# Nanobody variants against a Giardia GSKIP domain protein

The nanobody described here covers a mostly helical surface of the GSKIP domain-containing protein from *Giardia intestinalis*. The site takes in a helix near the N terminus, a hydrophobic helical stretch near the C terminus, and the tail that follows it. All structures and outcomes are model predictions, and experiments might show something different.

Target sequence: MLMVAEELEYIRSRSAAGDFELIDVLDHNSTEATFTLRLHGVLFTVHLSEAGFKVLSPPEHATQIGYPTIEGLLMSQSQQFTDDFFAQVCSKLESGSKTS

Starting nanobody: EVQLVESGGGVVQPGRSLRLSCAASGFTISDDDMHWVRQAPGKGLEWIGNINPNGGKQYNPSLKSLVTISRDDSTNTLYLQMNSLRAEDTAIYYCARLELVPGSDVYWGKGTLVTVSS

A model of the two together, with the target as the first chain:
């Protein structure tokens, strides 16, 4: 079941990693949200619903399908985001503990 | 206690396929972001891909056509399918539980060695 408020809270926390910036939540209710984020200087308007995350604007980035995660959406839009994601995962593993 | 145990590594010939397993305990793998990473001898870590709780998958673009990540929730096991193996795929392969939210916990296993050699 989609929990919009939990997803928005995740996105707020996740954006602190600095590879994208959550700008504003324009509208939300229990089943959907519309918010803006900045990725490499481009402002995206994104809609979250049971169909997943979709880009609404700018029109040249608008998506036909919904992505299950914000990271999946952003990777679909940006090679640089994908490279940053790669680097962050590896850096975080190197600073963390292995299971024993 | 969270534990991740990789298995399925070994010596394989170039061009062959191999499936690695990651047995998880102490948590439900469908609740967290799970990743595969590898480290070739003398090199840094390389991210292979991940699977999110809702089933979304992302892959390192350089490996996307060669690998598939899957999960079996009934056995709490993560898999990495690798095809068309090359000598450059020789590495220790690790599964990991992590999110990029600052301050979140990180767990990864001791790894399983894959050697691609003729």
């Amino acid at each position: 079941m989609l929990m919009v408020a939990e997803e928005l809270e995740y996105i707020r926390s996740r954006s602190a990693a600095g590879d994208f910036e959550l700008i504003d939540v324009l509208d939300h209710n229990s089943t959907e949200a519309t918010f803006t984020l900045r990725l490499h200087g481009v402002l995206f308007t994104v809609h979250l619903s049971e169909a997943g995350f979709k880009v609404l604007s700018p029109p040249e980035h608008a998506t036909q399908i919904g992505y299950p995660t914000i990271e999946g959406l952003l990777m679909s839009q940006s090679q640089q985001f994908t490279d940053d994601f790669f680097a962050q995962v590896c850096s975080k593993l190197e600073s963390g503990s292995k299971t024993s | 206690e969270v534990q991740l145990v990789e298995s399925g590594g070994g010596v394989v010939q170039p061009g062959r396929s191999l499936r690695l397993s990651c047995a998880a305990s102490g948590f439900t793998i469908s609740d967290d972001d799970m990743h595969w990473v590898r480290q070739a001898p003398g090199k840094g870590l390389e991210w292979i891909g991940n699977i999110n709780p809702n089933g979304g998958k992302q892959y390192n673009p350089s490996l996307k056509s060669l690998v598939t990540i899957s999960r079996d929730d009934s056995t709490n096991t993560l898999y990495l399918q690798m095809n068309s193996l090359r000598a450059e795929d020789t590495a220790i392969y690790y599964c990991a539980r992590l999110e990029l939210v600052p301050g979140s916990d990180v767990y990864w296993g001791k790894g399983t060695l894959v050697t691609v050699s003729s």

Numbering is sequential along each chain and follows no antibody scheme. Each round mutates the parent, meaning the best nanobody so far, and is judged against it.

## 1. Glu99Ile + Val101Asp + Tyr107Leu

The CDR3 variant Glu99Ile + Val101Asp + Tyr107Leu is predicted to bind worse. In the parent, the backbones of Glu99 and Val101 hydrogen-bond to target Lys92, Val101 rests against target Tyr10, Ser13 and Arg14, and Tyr107 lies on target Thr99. The variant cannot be placed reliably, so its contacts offer no way to divide the blame.

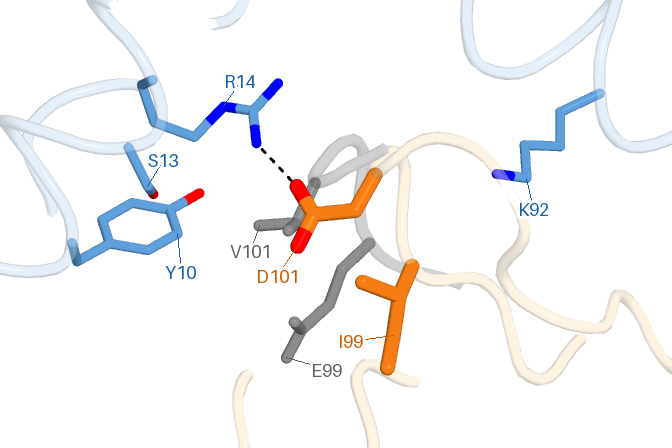
Val101Asp and Glu99Ile, with old side chains in gray, new ones in orange, and target Tyr10, Ser13, Arg14 and Lys92 in blue. The close-ups each come from a single predicted structure, whose polar contacts are dashed; some don't hold up in repeat predictions, and the text doesn't count them.

## 2. Val101Asp

Val101Asp alone underperforms badly in silico, again without a dependable bound structure. A carboxylate may be costly to strip of water where valine meets the target's N-terminal helix, even with target Arg14 nearby. The starting design remains the parent.

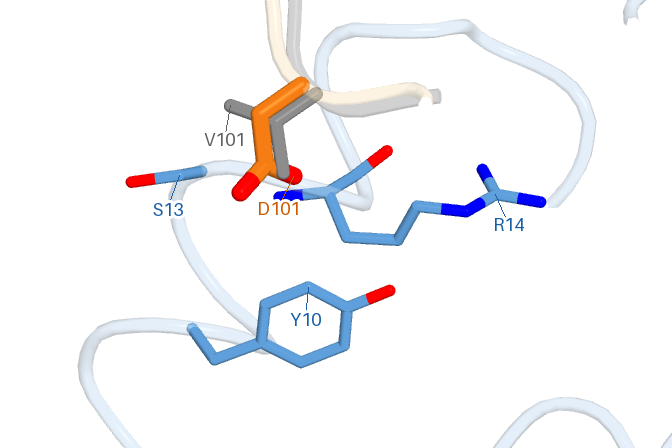
Val101Asp laid onto the parent's pose, beside target Tyr10, Ser13 and Arg14.

## 3. Gln58Asn

Gln58Asn, in CDR2, is favored by the calculation and is carried forward. Glutamine lies against target Gly72 and Met75. Asparagine, a methylene shorter, sits against target Thr69 and hydrogen-bonds to it and to the backbone of target Gly72, which suggests that the shorter amide fits these polar partners better.

Elsewhere, the backbone of binder Leu4 gains a hydrogen bond to target Thr99, while binder His35, Asn52 and Asn54 lose their respective contacts with target Phe85, Thr69 and Pro68.

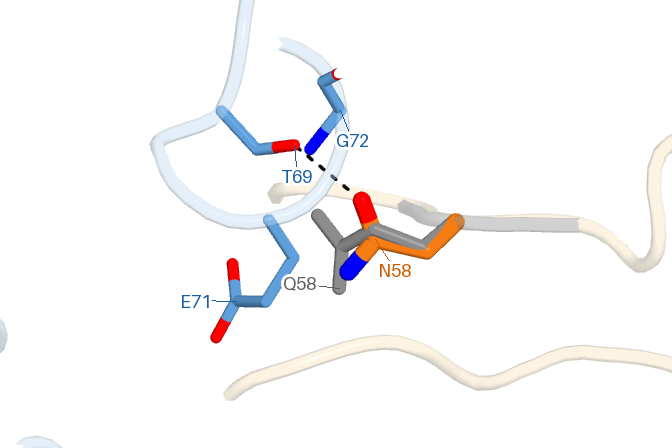
Gln58Asn near target Thr69, Glu71 and Gly72, with the old binder laid onto the new pose.

## 4. Tyr59Trp + Pro102Arg + Gly103Arg

With Tyr59Trp + Pro102Arg + Gly103Arg, the nanobody is predicted to bind far worse. The parent's Tyr59, in CDR2, only grazes target Met75. In CDR3, Pro102 leans on target Ala16 and Gly103 just reaches target Lys92. No trustworthy pose emerges for the variant. Swapping proline and glycine for long, charged residues could reshape the loop, but none of these mutations is tested alone.

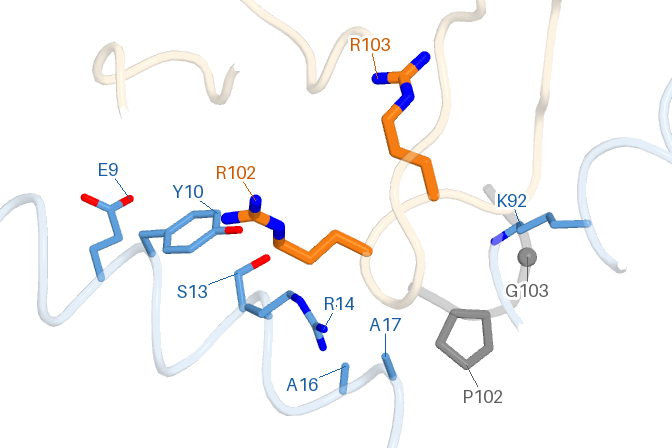
Pro102Arg and Gly103Arg laid onto the parent's pose, near target Ser13, Arg14, Ala16 and Lys92.

## 5. Asp33Trp + Asn58Arg + Leu98Met

Asp33Trp + Asn58Arg + Leu98Met, which alters every CDR, is strongly disfavored by the calculation. In the parent, Asp33 skims target Tyr10, Asn58 bonds to target Thr69 and Gly72, and Leu98 nestles against target Val89, Lys92 and Leu93. The variant's placement is uncertain, so disruption of the close fit at binder position 58 or 98 is only a possible cause.

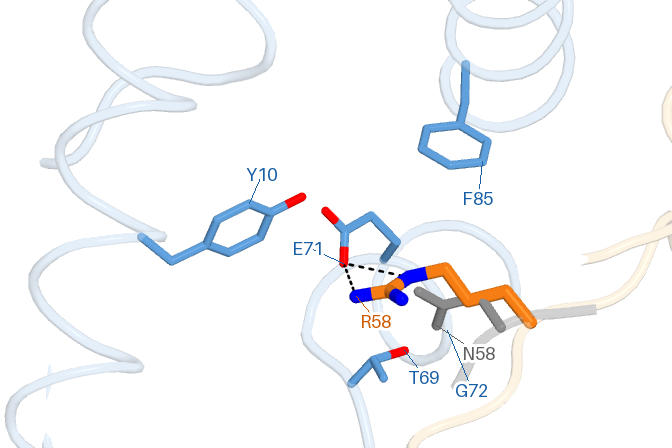
Asn58Arg with target Tyr10, Thr69, Glu71, Gly72 and Phe85.

## 6. Asp33Trp + Glu99Asp + Val101Pro

The combination Asp33Trp + Glu99Asp + Val101Pro underperforms in silico. The new tryptophan in CDR1 reaches target Tyr10, and binder positions 99 and 101 keep their backbone hydrogen bonds to target Lys92, now joined by binder Leu100. However, target Ala16 loses its contact with binder positions 101 and 102, binder Leu98 leaves target Val89, and binder Ser104 no longer bonds to target Lys92. A less snug CDR3 may outweigh the added aromatic contact.

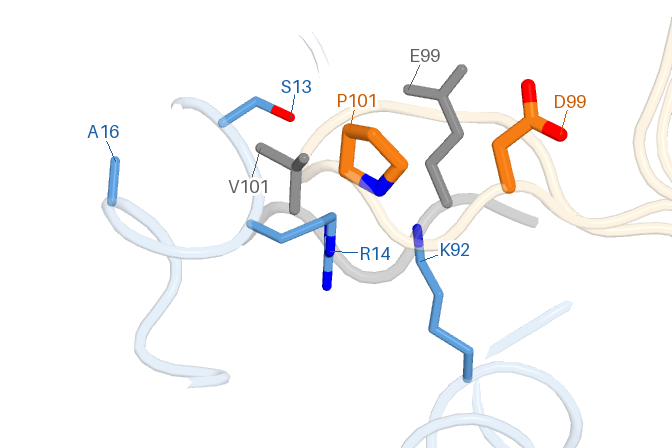
Val101Pro and Glu99Asp with target Ser13, Arg14, Ala16 and Lys92.

## 7. Asn58Asp

Asn58Asp is predicted to bind worse than the parent. Aspartate has nearly the shape of asparagine, keeps the hydrogen bonds to target Thr69 and Gly72, and adds contact with target Met75. It also brings a negative charge close to target Glu71, so repulsion is the likeliest reason to prefer the neutral amide.

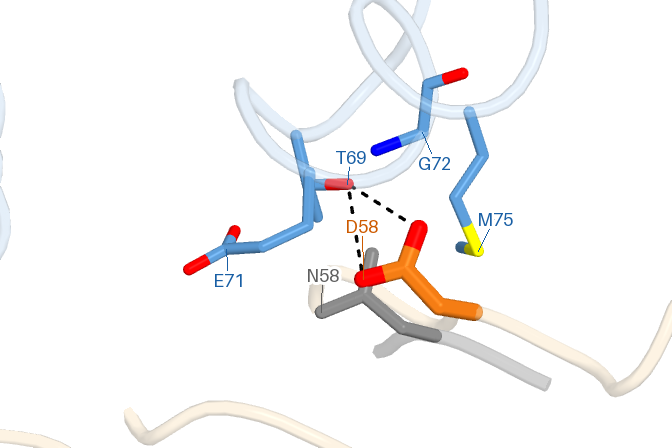
Asn58Asp among target Thr69, Glu71, Gly72 and Met75.

## 8. Glu99Asp + Val101Pro + Asp105Gly

Glu99Asp + Val101Pro + Asp105Gly, all in CDR3, underperforms by a wide margin in silico. Positions 99 and 101 lose their backbone hydrogen bonds to target Lys92, and position 105 has no lasting contact before or after. Binder Leu100 trades target Phe85 and Gln88 for target Tyr10.

A new salt bridge from binder Asp33 to target Arg14 and a hydrogen bond from binder Asn52 to target Tyr10 apparently fail to compensate. Asp99 and Pro101 keep their backbone bonds in round 6, so their effect seems to depend on the accompanying mutation.

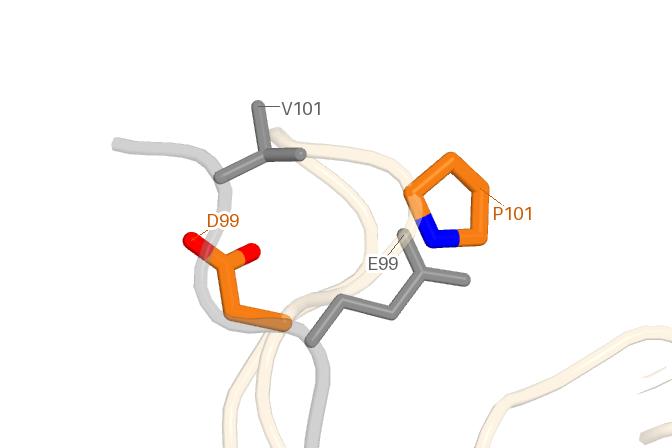
Val101Pro and Glu99Asp, with the old binder laid onto the new pose and no target residue close enough to draw.

## 9. Asn52Leu + Asn54Pro + Val106Thr

Asn52Leu + Asn54Pro + Val106Thr outperforms the parent in silico, and all three mutations are kept. In CDR2, position 52 shifts from target Tyr10 to target Thr69, while proline at 54 gives up a hydrogen bond to target Glu7 and finds no stable partner.

In CDR3, threonine preserves valine's branched shape and its contacts with target Lys92, Leu93 and Gly96. Its backbone now hydrogen-bonds to that of target Ser97, a residue that binder Tyr107 also comes to touch. Closer pairing with the target's tail may explain the gain, though no single mutation can take the credit.

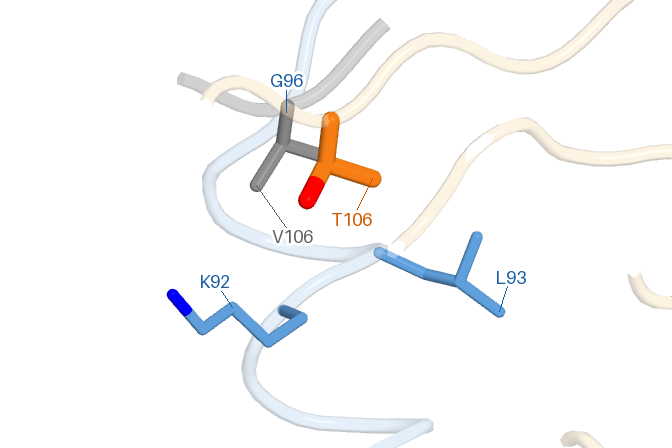
Val106Thr against target Lys92, Leu93 and Gly96.

## 10. Asn58Arg

Asn58Arg, now on its own, is predicted to bind much worse. The parent's asparagine bonds to target Thr69 and Gly72, whereas the variant has no credible position on the target. Arginine is probably too long for this spot, whatever attraction target Glu71 might offer. The same mutation could account for the result in round 5.

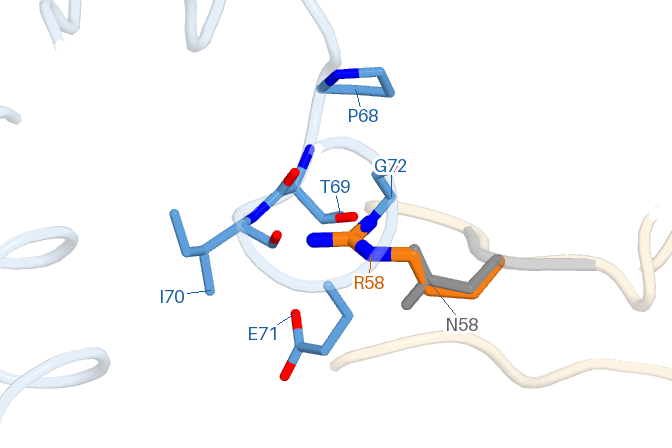
Asn58Arg laid onto the parent's pose, beside target residues Pro68 through Gly72.

## 11. Pro54Arg

With Pro54Arg, the nanobody is predicted to bind better, and it becomes the parent. Where proline makes no lasting contact, arginine extends from CDR2 to form salt bridges with target Glu6 and Glu7. It also lies along target Met3 and hydrogen-bonds to the backbone of target Met1. A long, positive side chain appears well matched to this acidic end of the helix.

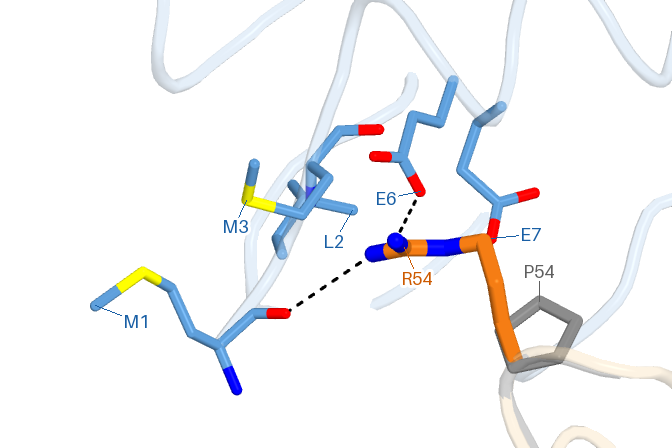
Pro54Arg with target Met1, Leu2, Met3, Glu6 and Glu7.

## 12. Val101Gln

Val101Gln is favored by the calculation and joins the parent. By this stage, binder Val101 offers only a backbone hydrogen bond to target Lys92. Glutamine instead settles against target Ser13 and hydrogen-bonds to it, although binder Ser104 also loses its bond to target Lys92. Compared with the aspartate of round 2, glutamine is longer and uncharged, which may let it reach a polar partner at a lower cost in lost hydration.

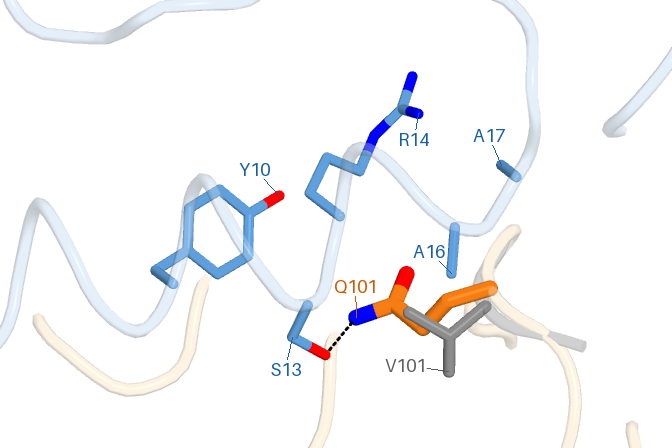
Val101Gln beside target Tyr10, Ser13, Arg14, Ala16 and Ala17.

## 13. Leu98Arg

Leu98Arg, in CDR3, underperforms severely in silico. Leucine fits against target Val89, Lys92 and Leu93. Arginine abandons those contacts, hydrogen-bonds to target Gln88 and puts its positive charge near target Arg14. Binder Glu99 also loses its bond to target Lys92, binder Leu4 its bond to target Thr99, and binder Leu100 its contact with target Phe85. Lost hydrophobic packing and charge repulsion probably both contribute.

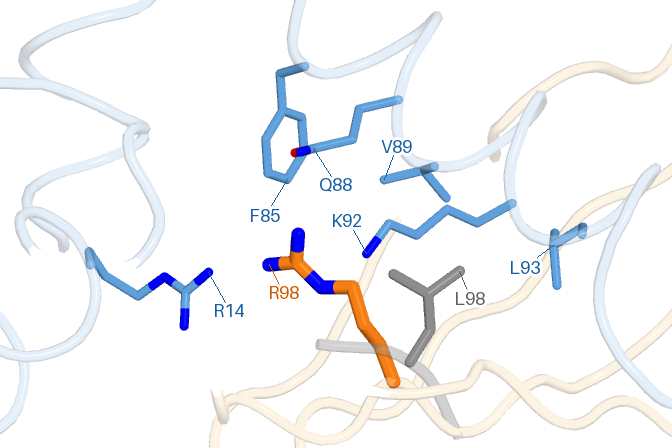
Leu98Arg among target Arg14, Gln88, Val89, Lys92 and Leu93.

## 14. Asn58Gln

Asn58Gln, a return to the starting residue, is heavily disfavored by the calculation. Glutamine still touches and bonds to target Thr69 but misses the backbone of target Gly72. Binder Ser104 gains hydrogen bonding to target Lys92, yet binder Leu52 loses the contact it now has with target Tyr10, binder Leu100 leaves target Arg14, and binder Gln101 stops bonding to target Ser13. The extra methylene may nudge the nanobody away from the N-terminal helix.

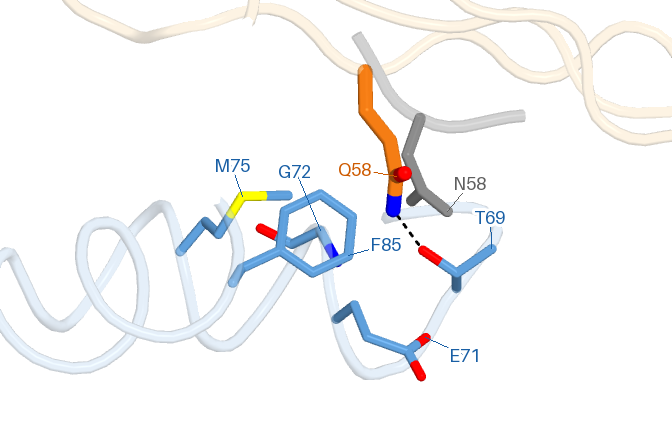
Asn58Gln with target Thr69, Glu71, Gly72, Met75 and Phe85.

## 15. Glu99Pro

The Glu99Pro variant is predicted to bind far worse. The backbone hydrogen bond from this CDR3 position to target Lys92 disappears, and neighboring binder Leu100 comes away from target Phe85, Gln88 and Val89. Proline restricts backbone geometry, so it plausibly bends the loop out of the shape that seats this leucine.

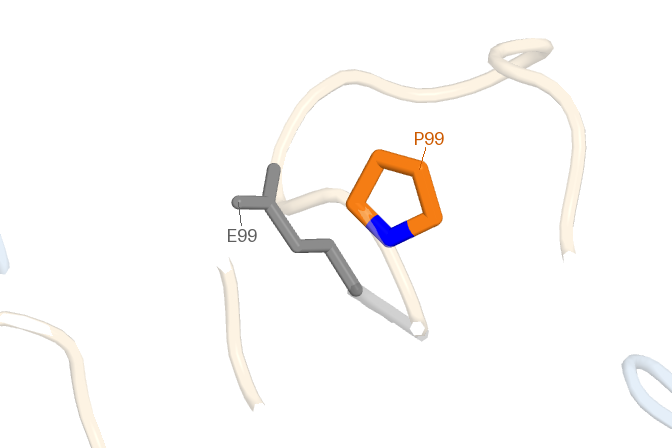
Glu99Pro, with no target residue near enough to be shown.

## 16. Arg54Asn + Gln101Gly + Thr106Val

Arg54Asn + Gln101Gly + Thr106Val greatly underperforms the parent in silico. Asparagine replaces the salt bridge to target Glu7 with a hydrogen bond. Glycine loses target Ser13, though its backbone bonds to target Lys92. Valine keeps threonine's packing but lacks the backbone pairing with target Ser97, and binder Tyr107 loses that residue too. These changes undo contacts gained in rounds 9, 11 and 12, but their individual costs cannot be separated.

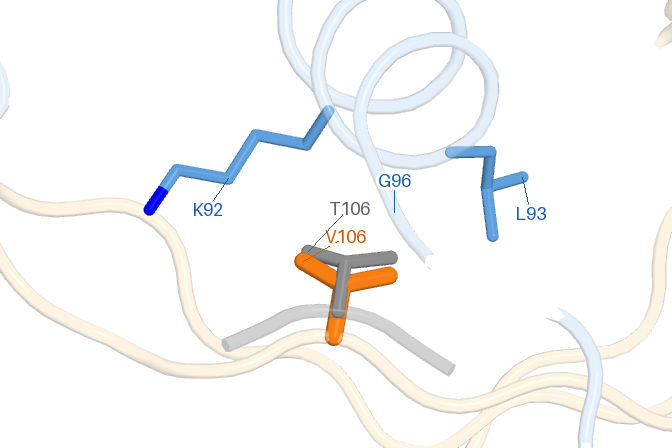
Thr106Val against target Lys92, Leu93 and Gly96.

## 17. Leu52Phe

Leu52Phe, in CDR2, is sharply disfavored by the calculation. The ring keeps leucine's contact with target Tyr10 and spreads onto target Thr69 and Glu71. Meanwhile, binder Arg54 loses its salt bridge to target Glu7, binder Leu100 its contact with target Arg14, and binder Gln101 its hydrogen bond to target Ser13. The larger residue may act as a wedge, touching more of the target while loosening the interactions around it.

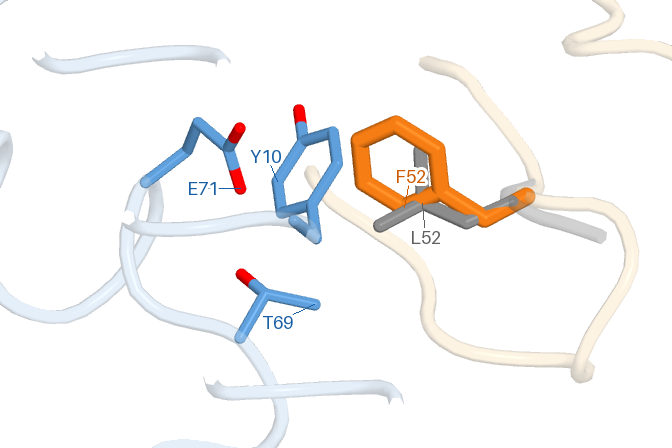
Leu52Phe with target Tyr10, Thr69 and Glu71.

## 18. Leu52Lys + Gly56Ala + Leu100Pro

Leu52Lys + Gly56Ala + Leu100Pro is predicted to bind much worse, so the parent stands. In CDR2, lysine leaves target Tyr10 for target Thr69 and a salt bridge with target Glu71, while alanine merely brushes target Pro68 and Thr69. In CDR3, proline retains none of leucine's contacts with target Arg14, Phe85, Gln88 and Val89, and binder Gln101 detaches from target Ser13. The loss of Leu100 is a plausible main cause, but it is not tested separately.

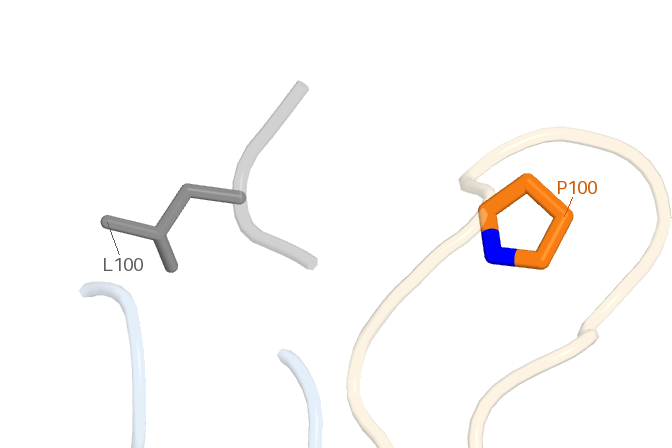
Leu100Pro, with the old binder laid onto the new pose and no target residue within drawing range.

## The best design and what the target wants

The best design is the one from round 12. It carries Asn52Leu + Asn54Arg + Gln58Asn + Val101Gln + Val106Thr relative to the start, is predicted to bind far better than that design, and has a confidently modelled interface.

Final nanobody: EVQLVESGGGVVQPGRSLRLSCAASGFTISDDDMHWVRQAPGKGLEWIGNILPRGGKNYNPSLKSLVTISRDDSTNTLYLQMNSLRAEDTAIYYCARLELQPGSDTYWGKGTLVTVSS

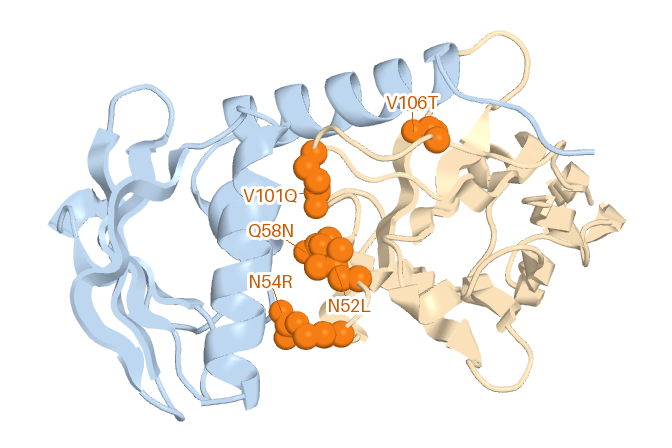
The whole final complex, with the target in pale blue, the binder in pale orange and the side chains that differ from the start as orange spheres.

The predictions favor a hydrophobic center. Binder Leu98 and Leu100, with framework Val37, Leu45 and Trp47, cover the patch formed by target Met75, Phe85, Phe86, Val89 and Leu93. Backbone hydrogen bonds flank it, joining binder Glu99 to target Lys92, and binder Thr106 and Trp108 to the target's tail.

Around this center, the calculations prefer closely matched side chains. Binder position 58 does best with a short, neutral amide facing target Thr69 and Gly72, and position 54 with arginine beside target Glu6 and Glu7. Glutamine at 101 reaches target Ser13, and at 52 leucine suits the space by target Tyr10 better than phenylalanine does.

The predictions argue against negative charge at binder positions 58 and 101, longer side chains at 58, arginine at 98 and proline at 99. Variants with proline at 100 or 101 also fare poorly, though always alongside other mutations. In these models, a new local contact tends not to pay when it unseats CDR3.